Our target was the copper chaperone PCu(A)C from Haematobacter, possibly a single domain of it: MFRSLPLMSLLLATPAFAHDFRAGDLTVGHPYAFETTRDGQAPQGYFSVTNAGAADDRLIAIRPAQGEASLRTAERFRHMVSTTSAGPITIPAGETVTLSPTGPHVSFTAPEARIWSAADRMDAVLVFENAGEVPVVFNVEARKSGMGNGHSPN

We started from this antibody Fv, with each chain numbered sequentially: VH: QVQLVQSGAEVKKPGASVKVSCKVSGYTSTFPHIHWVRQAPGKGLEWMGGFDPVDLGIIYAQKFQGRVTMTEDTSTDTAYMELSSLRSEDTAVYYCATLGFYSSYSVTDAPWGQGTLVTVSS VL: QSVVTQPPSVSAAPGQKVTISCSGSSSYFAYYLVSWYQQLPGTAPKLLIYDNKKRPSGIPDRFSGSKSGTSATLGITGLQTGDEADYYCGTIDYYENQVVFGGGTKLTVL

Backbone model:
Amino acid sequence: MFRSLPLMSLLLATPAFAHDFRAGDLTVGHPYAFETTRDGQAPQGYFSVTNAGAADDRLIAIRPAQGEASLRTAERFRHMVSTTSAGPITIPAGETVTLSPTGPHVSFTAPEARIWSAADRMDAVLVFENAGEVPVVFNVEARKSGMGNGHSPN
Amino acid sequence: QVQLVQSGAEVKKPGASVKVSCKVSGYTSTFPHIHWVRQAPGKGLEWMGGFDPVDLGIIYAQKFQGRVTMTEDTSTDTAYMELSSLRSEDTAVYYCATLGFYSSYSVTDAPWGQGTLVTVSS
Amino acid sequence: QSVVTQPPSVSAAPGQKVTISCSGSSSYFAYYLVSWYQQLPGTAPKLLIYDNKKRPSGIPDRFSGSKSGTSATLGITGLQTGDEADYYCGTIDYYENQVVFGGGTKLTVL
Repeated sequence: MFRSLPLMSLLLATPAFAHDFRAGDLTVGHPYAFETTRDGQAPQGYFSVTNAGAADDRLIAIRPAQGEASLRTAERFRHMVSTTSAGPITIPAGETVTLSPTGPHVSFTAPEARIWSAADRMDAVLVFENAGEVPVVFNVEARKSGMGNGHSPN
Repeated sequence: QVQLVQSGAEVKKPGASVKVSCKVSGYTSTFPHIHWVRQAPGKGLEWMGGFDPVDLGIIYAQKFQGRVTMTEDTSTDTAYMELSSLRSEDTAVYYCATLGFYSSYSVTDAPWGQGTLVTVSS
Repeated sequence: QSVVTQPPSVSAAPGQKVTISCSGSSSYFAYYLVSWYQQLPGTAPKLLIYDNKKRPSGIPDRFSGSKSGTSATLGITGLQTGDEADYYCGTIDYYENQVVFGGGTKLTVL
């Protein structure tokens, strides 16, 4: 007798809901990254942090399961695009701070080039000065890329 | 204080091209991320293209892909937007702007240029 | 394709408070940063609010921003006749790699 295939109802699930991670008064919302589109591209991670507590906290480090990570931001020095350290990030009491593609973000570095593909899940630990260590998972997601058209001259 | 100053108004015929300039001044070390936005008479804002920090290049709105080119001249600190194959519906005020999305923790302003009216008429 | 929606108009008396909403069609909007722009008649837009709630230098604190879920809100207290303008919200859809503006809201102070 042929067994009926289970309905893969979640195979088309593109839920908008982020996975939240809690530690004390902090909530880390929707840790995600975009798939890498170029050889040697450092994957970038994004998330929000809401501090429902009465005291400020600071995000001081990120420790990925493999390789290293740092807090970076992109800026234009003269006409060249470069990245610089974002430093420790203060999470003021009662506020939400967002790491995003256009602002501060996580830059992941590996001893060897790694390809991050859509649907991958990347484990990391966020380190807060007061709340301590918060295990999270970055969901790697697809995006529409502009590569191949409209490149800025360097 | 960063300022964006645009070239003057232009009148064009359908099928022609226009190239609008945007002179950037008053920045210290961080050159602003320039975007181009247009506004047809009585209408809202329409984004045309700008900087993509994820892929480190210029990205165009899909509507304008193939008709628009955005460049910068590093010797004059001037950004340009060129729109080809003009139609009457391209009549609009064209702005260069720093939209405030690419600001670091110490953003103090995000200027817009004064706008350039481009009229396309037969 | 992401869409953000604003009411076409709002009005209130001088000295009163008004709010202007900006609703995203995508659930991912909850994770985007929203900016607000004021366009006085016959002028270029000006940034009022960035990063959902932050004010650039020179913007008075009677202008405020907030964001919850798929909705962002611009608040204006102590309304003045000089506040009559068109107000736009804007964001970046990082998945579609597009900047998206709302349709604009005309504020009338009566």

Every structure here was computed, and every effect on binding is a model's judgment of the predicted interface, not a measurement.

## Design 1

For this binder, H:V54Y with L:Y95F was predicted to hinder binding severely. H: and L: mark the binder's heavy and light chains; unprefixed residues are the target's. H:Val54, in CDR-H2, had rested against Pro101 and Arg143. L:Tyr95, in CDR-L3, had leaned on Phe34 and hydrogen-bonded to His30 and Glu141. The variant had no reliable pose, and we couldn't separate the added bulk from the missing hydroxyl.

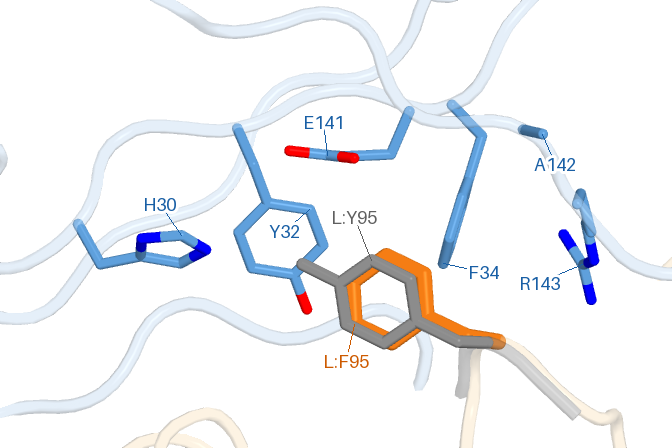
L:Y95F near His30, Phe34 and Glu141, with the old side chain gray, the new one orange and target residues blue. In every panel, a dashed line is a polar contact in that particular model; the discussion ignores those that don't recur across predictions.

## Design 2

Following H:F31Y and L:Y94E, the complex showed badly impaired predicted binding. H:Phe31, in CDR-H1, had lain against Arg76, Arg78 and His79. L:Tyr94, in CDR-L3, had covered Phe34, Ser100, Pro101 and Thr102. No dependable pose emerged. A carboxylate would plausibly suit that uncharged patch poorly, though either substitution could have been responsible.

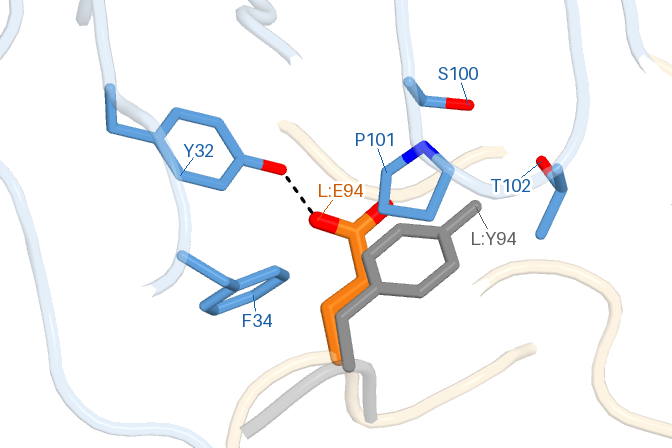
L:Y94E beside Phe34, Ser100, Pro101 and Thr102.

## Design 3

H:H33N with L:Y94A versus the running best, still our starting design: far weaker, by prediction. H:His33, in CDR-H1, had touched Arg76, and alanine left almost nothing of L:Tyr94 to reach Phe34 and Pro101. The model couldn't place this binder with confidence. Lost packing was a reasonable suspect at either site.

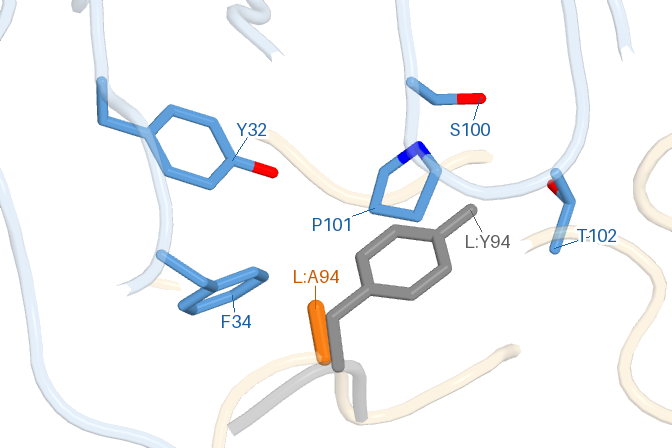
L:Y94A laid onto the earlier pose, near Phe34, Pro101 and Thr102.

## Design 4

H:F31M with H:G57P was expected to hinder binding greatly, and left the pose uncertain. Methionine replaced the flat ring beside Arg76 and His79 with a flexible chain. H:Gly57 had made no lasting target contact, but proline restricts the backbone and might have reshaped CDR-H2.

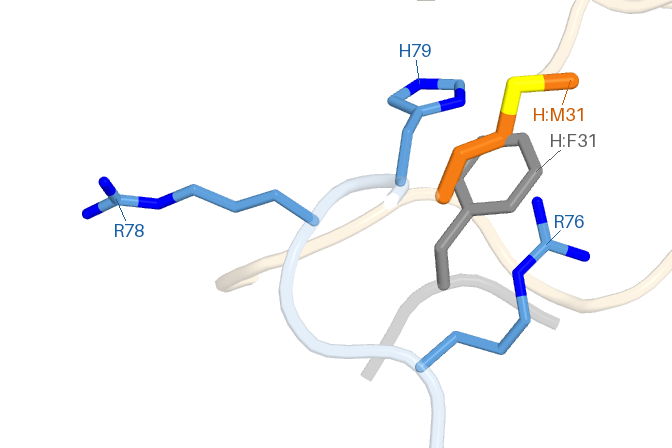
H:F31M laid onto the earlier pose, near Arg76, Arg78 and His79.

## Design 5

Following L:Y28Q alone, modelled binding fell sharply, with no trustworthy pose. Yet L:Tyr28, in CDR-L1, had only grazed His30, so the contacts didn't explain the loss. Perhaps the ring supported its own loop.

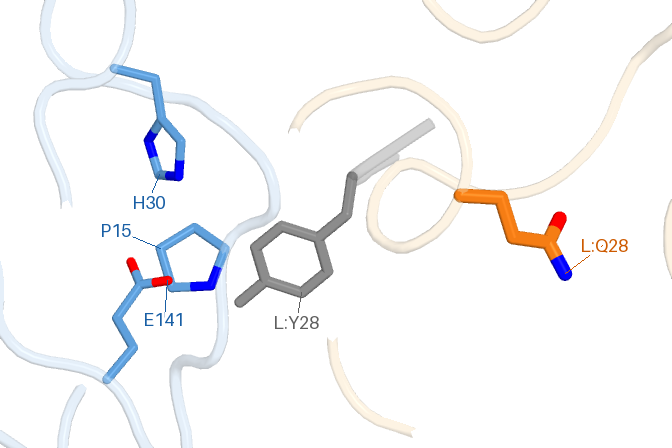
L:Y28Q laid onto the earlier pose, near Pro15, His30 and Glu141.

## Design 6

L:Y94N versus the running best: much weaker in the prediction. This time we had a pose to inspect. Asparagine still touched Phe34 and Pro101 and kept the backbone hydrogen bond to Arg143, but it gave up Ser100 and Thr102, including the hydrogen bond to the latter. L:Tyr95 also lost its bond to His30. The smaller side chain apparently couldn't span the patch.

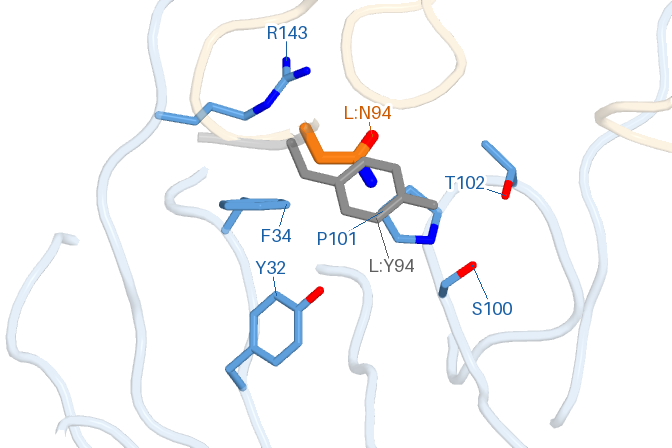
L:Y94N among Phe34, Ser100, Pro101, Thr102 and Arg143.

## Design 7

For this binder, H:V54Y with H:V107D was predicted to help binding. Where valine had touched Pro101 and Arg143, H:Tyr54 hydrogen-bonded to Thr73 and lay against Ala74, Thr102, Gly103 and His105. Position 107, in CDR-H3, had no persistent target contact before or after. H:Thr30 gained a hydrogen bond to the Arg76 backbone, while H:Phe31 lost its own and H:Asp52 lost its salt bridge to Arg143.

Tyrosine's longer reach and polar tip offered a tempting explanation, but neither substitution was tested alone. We carried both forward as the running best.

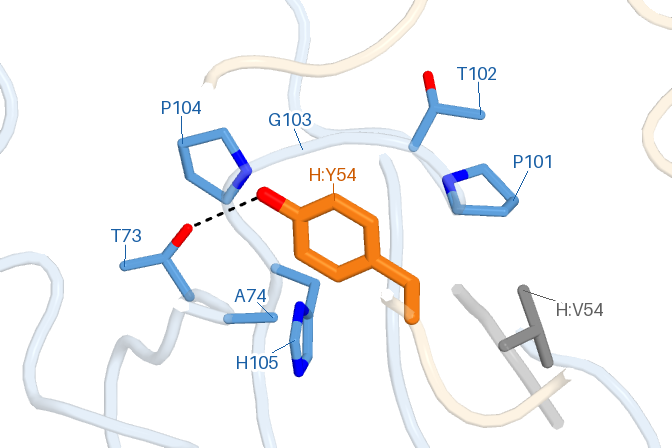
H:V54Y near Thr73, Ala74, Thr102 and His105, with the old binder laid onto the new pose.

## Design 8

Following H:I58T and L:Y95F, the complex showed severely impaired computed binding and no settled pose. H:Ile58, in CDR-H2, had just brushed Met147 and Gly148. L:Tyr95 had sat against Phe34 and Glu141, its backbone bonded to Lys144. These modest changes in chemistry came together, so we couldn't apportion the loss.

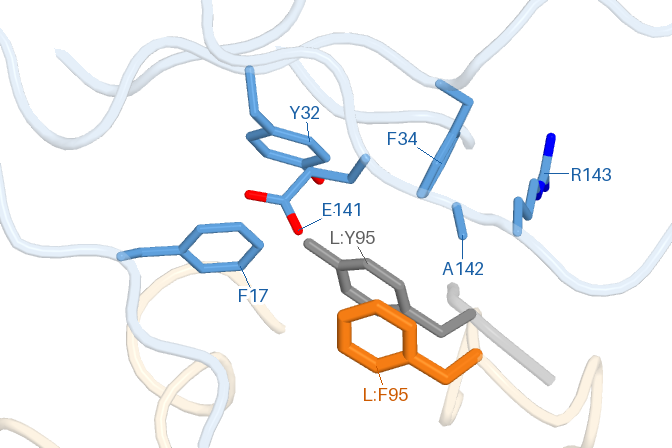
L:Y95F laid onto the earlier pose, near Tyr32, Phe34 and Glu141.

## Design 9

L:Y94F with L:Y95F versus the running best: predicted to be far weaker. Both rings kept their packing and backbone hydrogen bonds, and L:Phe95 even reached Tyr32. Farther away, H:Asp52 regained Arg143, but H:Thr30 let go of Arg76 and H:Tyr54 lost its bond to Thr73. Removing the hydroxyls may have subtly reseated the binder; the local contacts didn't account for so large a drop.

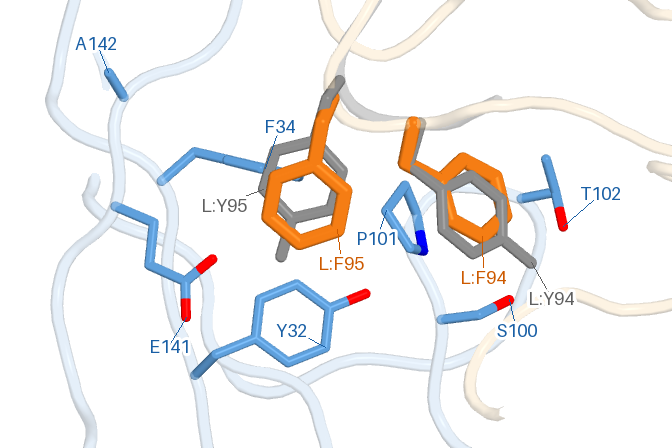
L:Y94F and L:Y95F beside Tyr32, Phe34, Pro101, Thr102 and Glu141.

## Design 10

H:I58T with L:Y94F was computed to hinder binding heavily, and no convincing pose was found. Threonine shortened the side chain near Met147, while phenylalanine kept the ring that had covered Phe34 and Pro101 but lacked its hydroxyl. That hinted that a ring alone might not suffice, although H:I58T clouded the reading.

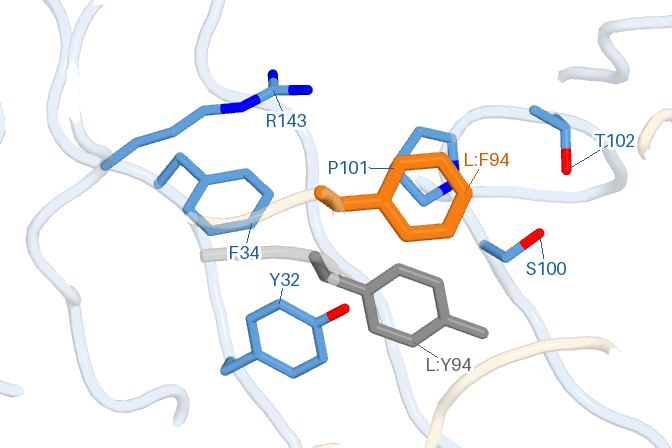
L:Y94F near Phe34, Ser100, Pro101 and Thr102.

## Design 11

Following H:F101N, predicted binding dropped steeply and the pose became unreliable. H:Phe101, in CDR-H3, had held Thr102 only through a backbone hydrogen bond, which asparagine could also make. The contacts therefore gave no explanation, though the ring may have kept the loop in shape.

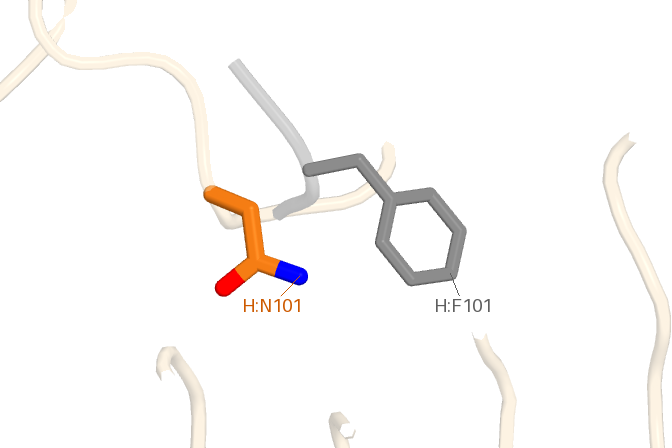
H:F101N laid onto the earlier pose, with no target residue close enough to draw.

## Design 12

L:Y95F by itself versus the running best: far weaker, as modelled, with no credible pose. So removing just this hydroxyl was enough. It had no steady hydrogen bond in the running best, but the bonds to His30 and Glu141 in the starting design suggested that this site favored a polar tip.

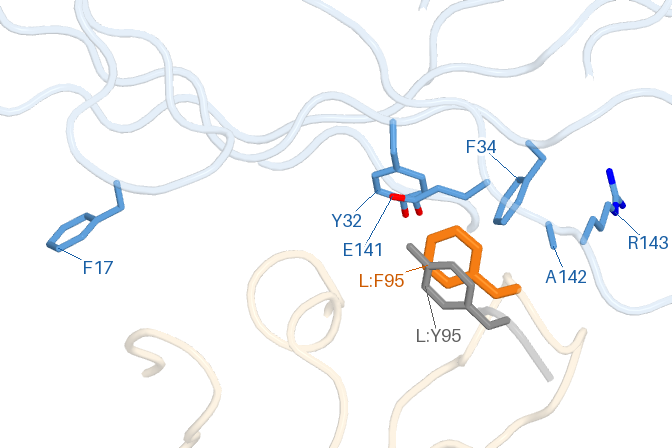
L:Y95F near Tyr32, Phe34 and Glu141.

## Design 13

For this binder, H:F101N with L:Y95F was predicted to hinder binding drastically. It removed both the CDR-H3 ring and the hydroxyl near Glu141, and the pose was again unresolved. Each substitution had been costly alone, and neither compensated for the other.

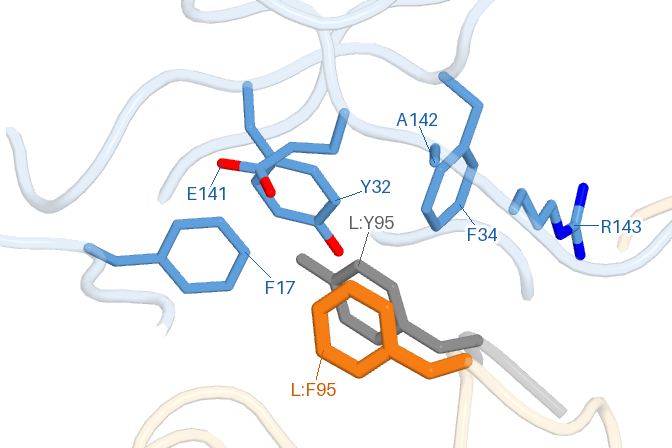
L:Y95F laid onto the earlier pose, near Tyr32, Phe34 and Glu141.

## Design 14

Following H:S29M, the complex showed improved predicted binding. H:Ser29, in CDR-H1, had touched Phe77 and made a backbone hydrogen bond with Arg78. Methionine kept the Phe77 contact without that bond. Next door, H:Thr30 moved from Arg76 to Glu75 and Phe77, and H:Phe31 switched its backbone bond from Arg78 to Arg76.

A longer, nonpolar, sulfur-containing side chain is a natural partner for an aromatic ring, and it probably helped reseat the loop. This became the running best.

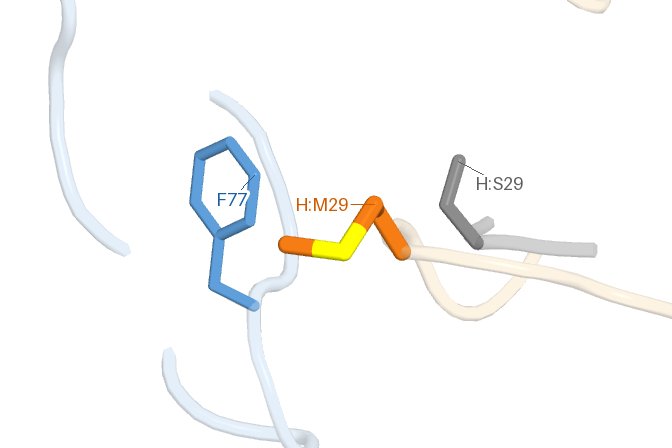
H:S29M beside Phe77.

## Design 15

H:I58T alone versus the running best: weaker, by prediction. Isoleucine had skimmed Gly146, Met147 and Gly148, whereas threonine kept no regular contact, and the pose moved. H:Met29 and H:Phe31 gained backbone bonds to Arg78, but H:Thr30 left Glu75 and Phe77, and the H:Asp52 salt bridge to Arg143, present again in the running best, broke. Even a peripheral hydrophobic residue seemed to help position the binder.

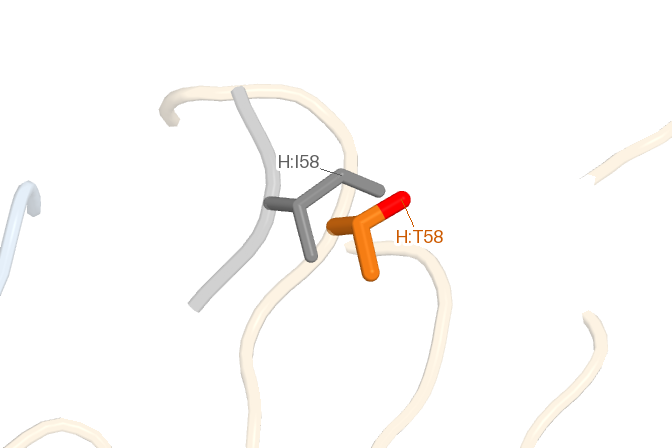
H:I58T, with no target residue close enough to draw.

## Design 16

H:F101N with L:Y94F was expected to hinder binding severely, and yielded no firm pose. It changed the CDR-H3 residue bonded to Thr102 and took the hydroxyl off the ring over Phe34 and Pro101. Since H:F101N alone had caused a large loss, this told us little about L:Y94F.

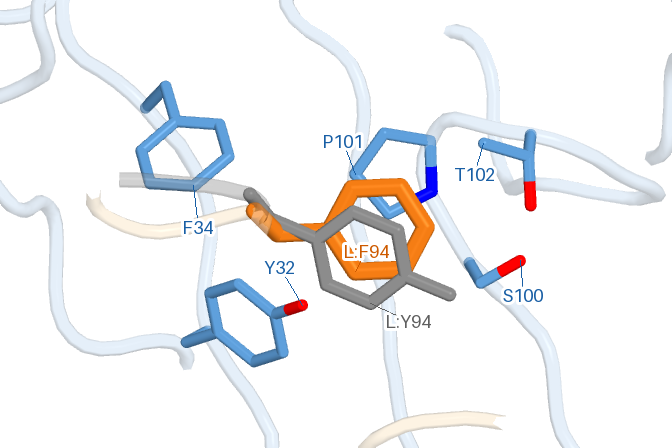
L:Y94F laid onto the earlier pose, near Phe34, Pro101 and Thr102.

## What the predictions favored

The best overall was design 14, carrying H:S29M, H:V54Y and H:V107D. Its interface was confidently modelled, and its predicted binding was far better than the start's: VH: QVQLVQSGAEVKKPGASVKVSCKVSGYTMTFPHIHWVRQAPGKGLEWMGGFDPYDLGIIYAQKFQGRVTMTEDTSTDTAYMELSSLRSEDTAVYYCATLGFYSSYSDTDAPWGQGTLVTVSS VL: QSVVTQPPSVSAAPGQKVTISCSGSSSYFAYYLVSWYQQLPGTAPKLLIYDNKKRPSGIPDRFSGSKSGTSATLGITGLQTGDEADYYCGTIDYYENQVVFGGGTKLTVL

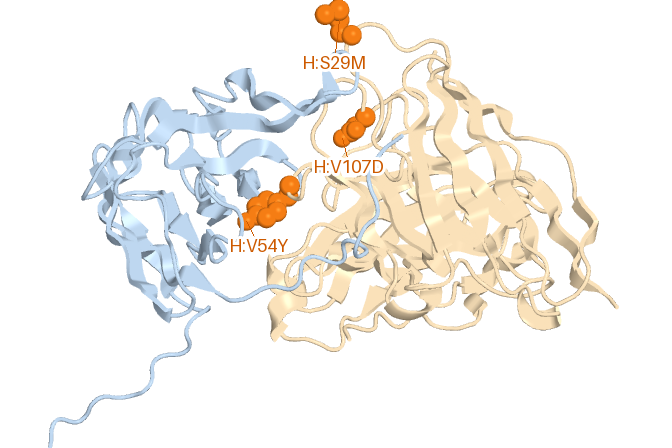
The final complex, with the target pale blue, the binder pale orange and side chains that differ from the start as orange spheres.

So what did this target want? In CDR-L3, the predictions favored tyrosines: L:Tyr94 across Phe34 and the stretch from Ser100 to Thr102, and L:Tyr95 against Phe34, hydrogen-bonded to Glu141. In CDR-H1, they favored methionine over serine against Phe77, with H:Phe31 and H:His33 retained beside Arg76.

They also favored H:Tyr54 together with H:Asp107. That tyrosine ended up hydrogen-bonded to Gln41 and against Gln44 and Arg143, so its exact seat was uncertain. Around it, acidic residues met the target's basic ones, though none of these was varied: H:Asp52 and H:Asp55 at Arg143, H:Asp55 at Arg38, H:Glu72 at Arg76 and L:Glu96 at Lys144.

The predictions argued against shrinking L:Tyr94 or removing the hydroxyl of L:Tyr95. They also disfavored smaller, polar replacements for L:Tyr28, H:Ile58 and H:Phe101, even though those side chains made little direct contact with the target.